Side-chain replacements in a minibinder against RelE

The target is the addiction module toxin RelE, or possibly one domain of it, and the binder is a 72-residue minibinder. Every structure and every judgment of binding here comes from computation, and none from experiment.

Target sequence: MYTVDYTRQALKTHSKLPRNIALQIREKMADITEDPYAQHGNVTKLQNRAGYGLRVGDWRVIYNIDRGKTIIIVIKIGTRGEVYR

Starting design: EKNERYVVILKGTKFTLTLEIEPNTLTVFVKSKKEPTDEEREEIVKIAKAIAKLLGKKYALLVFTYEDLDNQ

Structure prediction before any mutation:
């Protein structure tokens, strides 16, 4: 069973999100932890960096999967513009 | 009303849990100084899943944050 680790930066951003966005992120992350390697909507593997991007509205969640520790590490949450800066 | 928050301190451990109770999801935020061991993660997952089942929630999500993650 995978669990999720948030960086302190990611947690801080999450606490400031619009409520509907924060809830959608949490529900999708719950789905992803059930089977991280299954196909999930709005998730793409990043090309120019390690990890995956989950899209929720204008927001992006950047995360990695650590199979050895069975964790998902949420590195960054930001808008499309912020994530691509 | 629909978003209730409870803070649980597990005495004798290094973890502080905050439970966010939402219509379909129980989210448990777990804070500590050090990265949890695999055994510690499994124990907390078991507790969180049991609570979610008692509350009739479709999803249980555990979110861990610890100080040395940012430092690697």

The binder's fourth strand pairs with a target strand, L62 and F64 making backbone hydrogen bonds to target V4 and Y6. Binder E22, T27 and L61 meet a helix around target R26, while R41 and Y66 reach target D5. Below, residues belong to the binder unless labelled as the target's. Each variant is built on the current lead, initially this design.

1. L61R replaces a fourth-strand leucine resting on target R26, M29 and A30, and L69V shortens a loop residue touching target D5, T7 and I73. My guess from the prediction is that the pair greatly weakens binding. No reliable pose emerges, though an arginine beside target R26 could plausibly be repelled. The starting design stays.

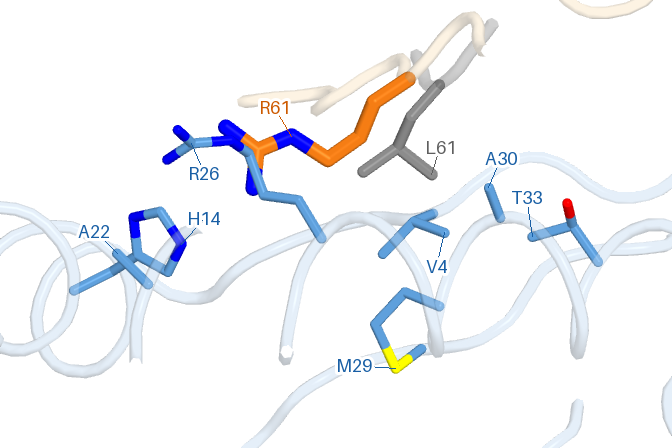
L61R overlaid on the earlier pose near target R26, M29 and A30, with the old side chain gray, the new one orange and target residues blue. These views use one predicted model apiece and draw its polar contacts as dashes; a bond that most other predictions lack is treated as absent in the text.

2. R41F replaces a first-helix arginine that contacts target T3 and I71 and forms a salt bridge with target D5; D70S replaces a loop aspartate paired with target R8. The variant probably binds far worse, as modelled, and is dropped. Its placement is uncertain, but losing two charge pairs is a reasonable explanation.

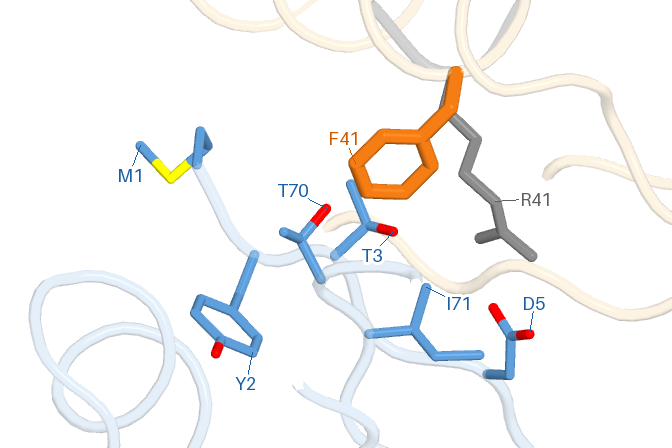
R41F overlaid on the earlier pose near target T3, D5 and I71.

3. E35R reverses a loop charge near target D5 and K69, and L61F enlarges the leucine lying on target R26, M29 and A30. Put simply, the binder is predicted to stick about as before. R35 pairs with target D66, and F61 lies against target Y2, V4 and R26, suggesting that this site accepts another hydrophobic shape. Neither replacement is kept.

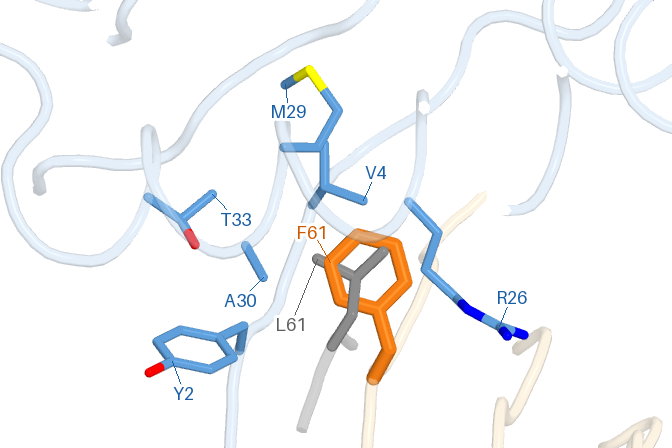
L61F beside target Y2, V4 and R26.

4. T25L changes a third-strand threonine that grazes target L23 and E27, and A60L changes a fourth-strand alanine with no steady contact. My guess is that the pair strengthens binding, as computed. L25 now rests on target R26 and L60 on target M1. Added nonpolar contact probably helps, though either leucine could be responsible. This becomes the current lead.

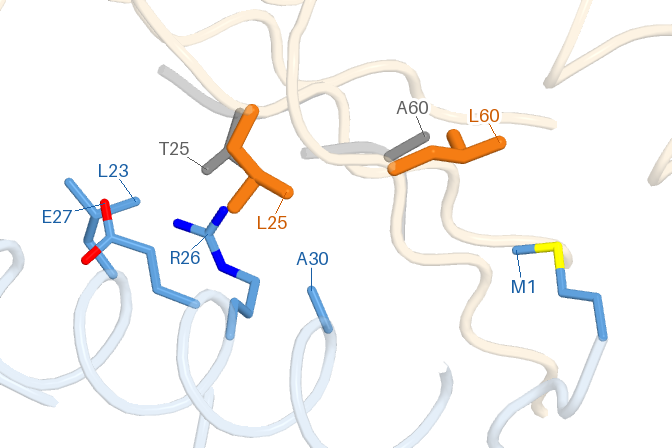
T25L and A60L with target M1, L23, R26 and E27.

5. In the third strand, L25V shortens the leucine on target R26, and K31S replaces a lysine without a regular target partner. The variant probably binds worse, by prediction. V25 touches target E27 instead, and S31 gains no partner, so valine may lack the reach needed here. The current lead stands.

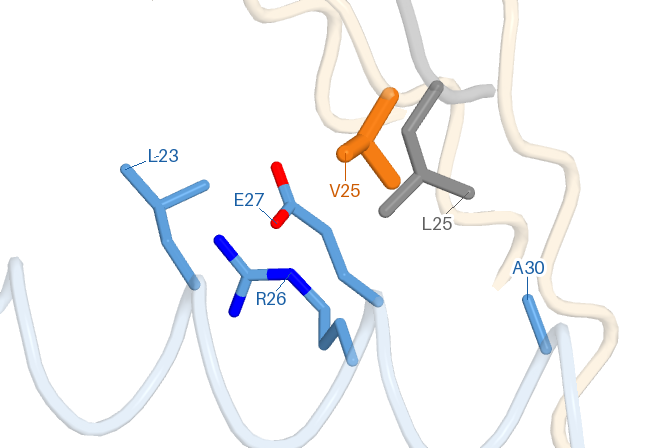
L25V beside target R26 and E27.

6. E1D alters the first residue, which has no steady target contact, and R5Q replaces a loop arginine lying against target R19. Put simply, the binder is expected to stick more tightly. Neither new residue holds a contact in this model, and E20 loses a salt bridge to target R26. Relief of repulsion between arginines may explain the gain, although R5Q is not tested alone. Both replacements carry forward.

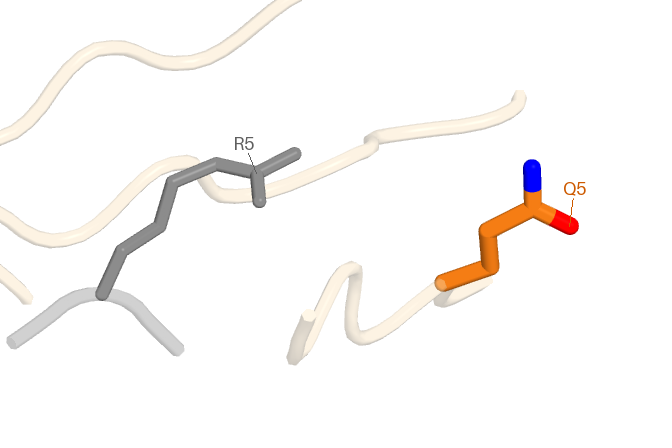
R5Q, with the old binder laid onto the new pose and no target residue close enough to draw.

7. L25H and F29E change third-strand residues touching target R26 and E27, and target L11 and R26, respectively; D70T replaces the loop partner of target R8. My guess from the model is that they weaken binding severely. The pose shifts: H25 still meets the helix, but E29 and T70 disengage, and T27 loses its hydrogen bond to target R26. Lost aromatic packing and charge pairing may both contribute. None is kept.

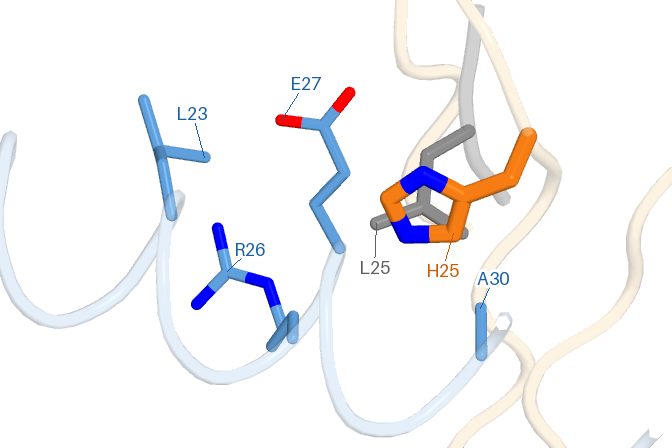
L25H beside target R26, E27 and A30.

8. K49N changes a helix residue grazing target M1, L61K replaces the leucine on target R26, M29 and A30, and F64W enlarges the ring over target T3. The variant is predicted to bind far worse and is discarded. There is no dependable pose to inspect, but a positive charge at position 61 is again a suspect.

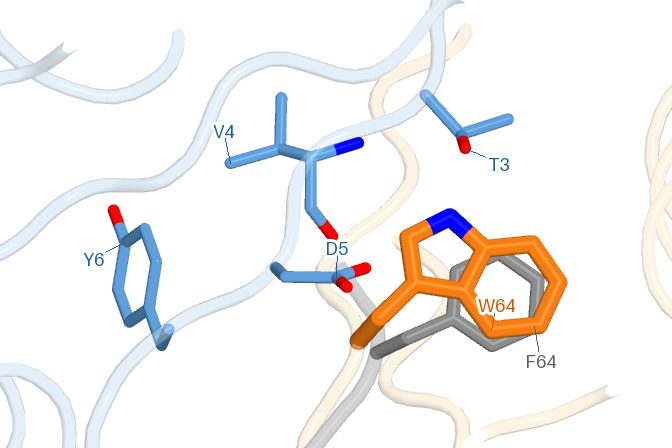
F64W overlaid on the earlier pose near target T3, V4, D5 and Y6.

9. L61K changes that same helix-facing leucine, now with L62A, which trims a neighbour lying on target T3 and backbone-bonded to target V4. Put simply, the modelled binder sticks much less tightly. It cannot be placed with confidence. All three variants with a positive residue at 61 fare badly, suggesting a poor fit to this partly nonpolar site, though each includes other replacements. The current lead stays.

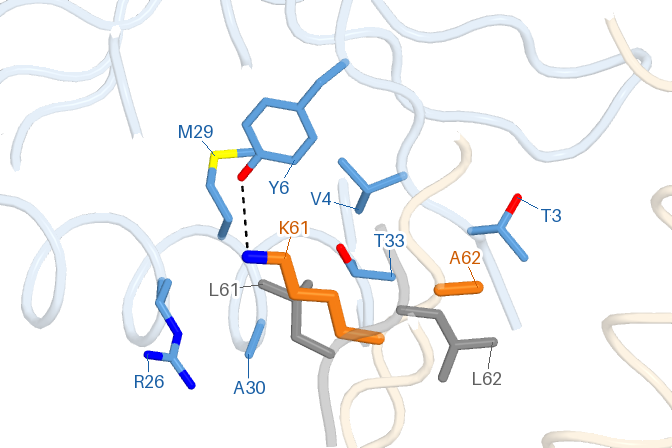
L61K and L62A with target T3, V4, R26 and M29.

10. In the fourth strand, Y59K replaces a tyrosine just brushing target D31, and L62I reshapes the leucine on target T3. My guess, following the computation, is that the pair strengthens binding. K59 forms a salt bridge with target D31, while I62 keeps its backbone bond and touches both target M1 and T3. Either addition could account for the gain, and both enter the current lead.

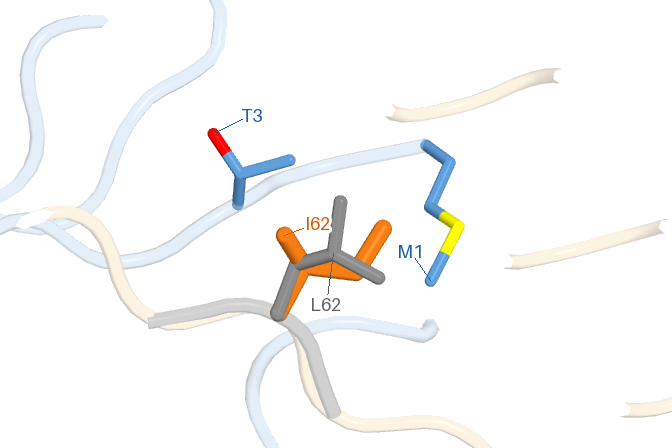
L62I beside target M1 and T3.

11. E20F replaces a second-strand glutamate at the fringe of target R26, and V63A trims a fourth-strand valine on target Y6. The variant probably binds about equally, as modelled. F20 remains peripheral and A63 still meets target Y6, so size seems to matter little here. Neither replacement is adopted.

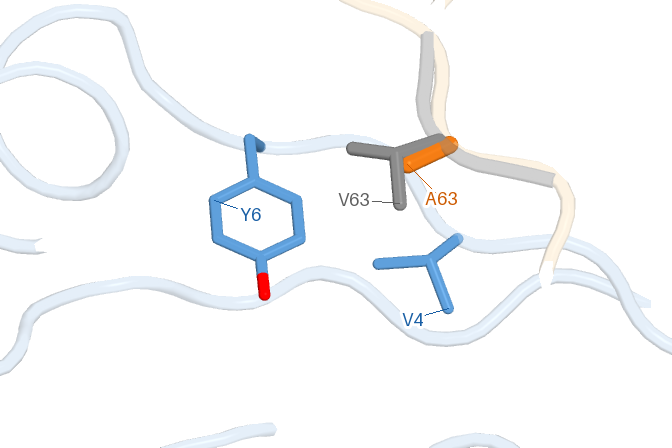
V63A beside target V4 and Y6.

12. T16V and E20V alter the second strand, and K46R the first helix; of the old residues, only E20 even skims the target, at its R26. Put simply, these replacements are predicted to make the binder stick more tightly. The new residues are just as peripheral, and the contacts do not explain the gain. All three carry forward.

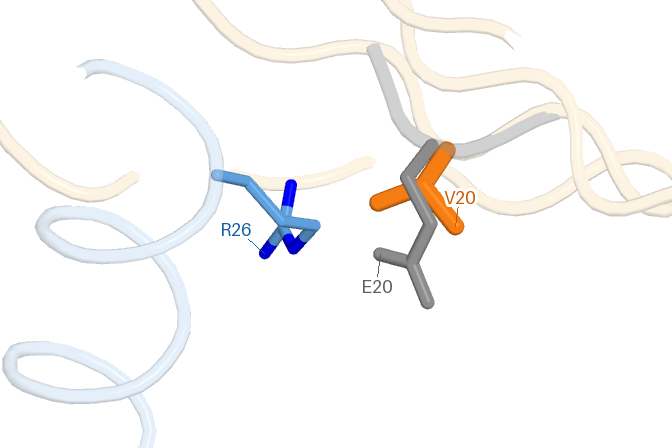
E20V near target R26.

13. V16T restores the second-strand threonine, and K34E reverses a loop charge; neither old residue steadily touches the target. My guess is that the pair leaves predicted binding essentially unchanged. Neither new residue engages the target. This hints that V16 contributed little to the preceding gain, unless K34E offsets its loss. The current lead is retained.

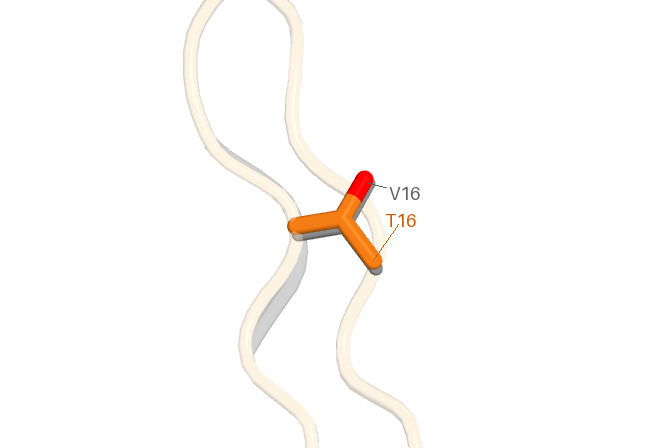
V16T, with no target residue close enough to draw.

14. L25W enlarges the leucine on target R26 and E27, Y66K replaces a fourth-strand tyrosine hydrogen-bonded to target D5, and L69E changes a loop residue now grazing target R8. The variant probably binds much worse, by computation, and is set aside. W25 lies on target L23 and E27, T27 loses its hydrogen bond to target R26, and K66 finds no steady partner. A complementary charge apparently cannot stand in for tyrosine's fit against target D5, though the blame may be shared.

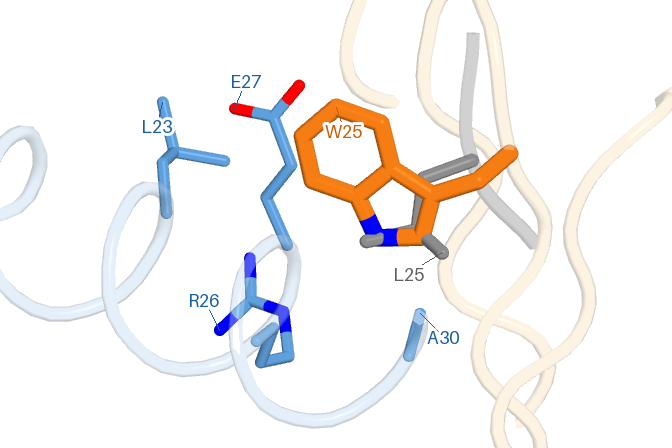
L25W beside target L23, R26 and E27.

15. L25R puts a charge where leucine meets target R26 and E27, and R41K replaces the helix arginine paired with target D5. Put simply, the binder is expected to stick far less tightly. No trustworthy pose results. Target R26 might repel R25, and lysine might bridge to target D5 less well than arginine. Neither is kept.

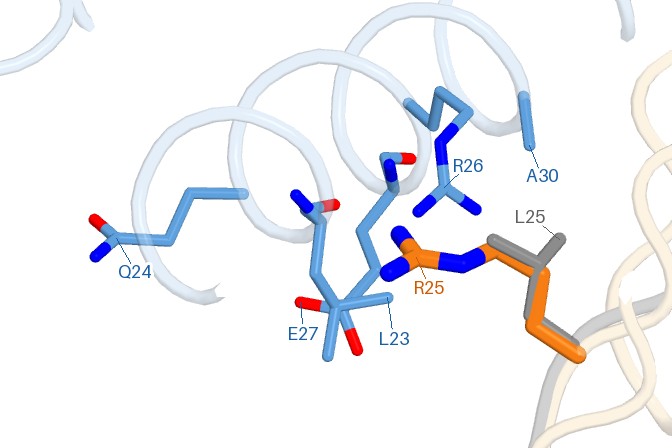
L25R overlaid on the earlier pose near target L23, R26 and E27.

16. L61H changes the leucine on target R26, M29 and A30, and F64G removes the ring over target T3. My guess from the prediction is that the pair sharply weakens binding. H61 hydrogen-bonds to target Y6 but leaves target A30, and G64 keeps only its backbone bonds. Added polarity, lost packing and a more flexible strand are all plausible costs. The current lead stands.

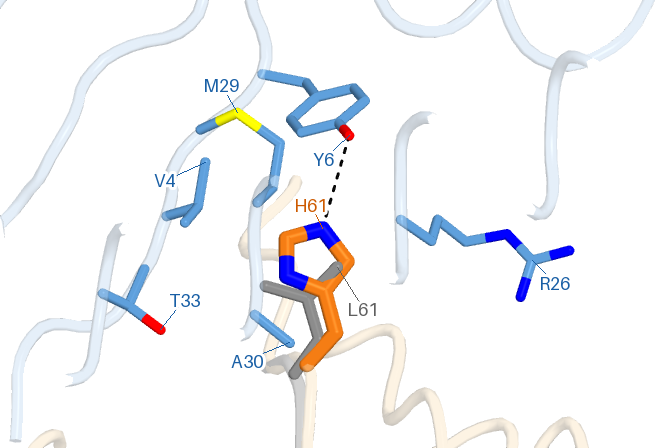
L61H among target V4, Y6, R26 and M29.

The best design overall is variant 12, predicted to bind far better than the start. It carries E1D, R5Q, T16V, E20V, T25L, K46R, Y59K, A60L and L62I, and its interface is modelled with confidence.

Final design: DKNEQYVVILKGTKFVLTLVIEPNLLTVFVKSKKEPTDEEREEIVRIAKAIAKLLGKKKLLIVFTYEDLDNQ

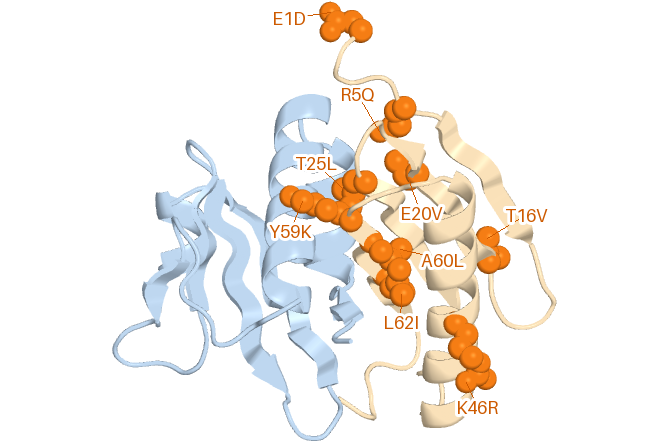
The final complex, with the target pale blue, the binder pale orange and side chains that differ from the start as orange spheres.

The predictions favor a binder whose fourth strand pairs with target V4 and Y6, with hydrophobic L60, I62 and F64 covering target M1 and T3. Against the target's helices, they favor leucine at 25, phenylalanine at 29 and a hydrophobic residue at 61, where phenylalanine also appears tolerated. Polar partners surround this core: E22 and T27 for target R26, R41 and Y66 for target D5, and K59 for target D31. Neutral Q5 rests on target R19 in the final model.

The predictions argue against positive charges at 5, 25 and 61, all near target arginines, and against stripping the aromatic rings from 29, 64 or 66. Because every variant combines replacements, these preferences for single positions remain inferences.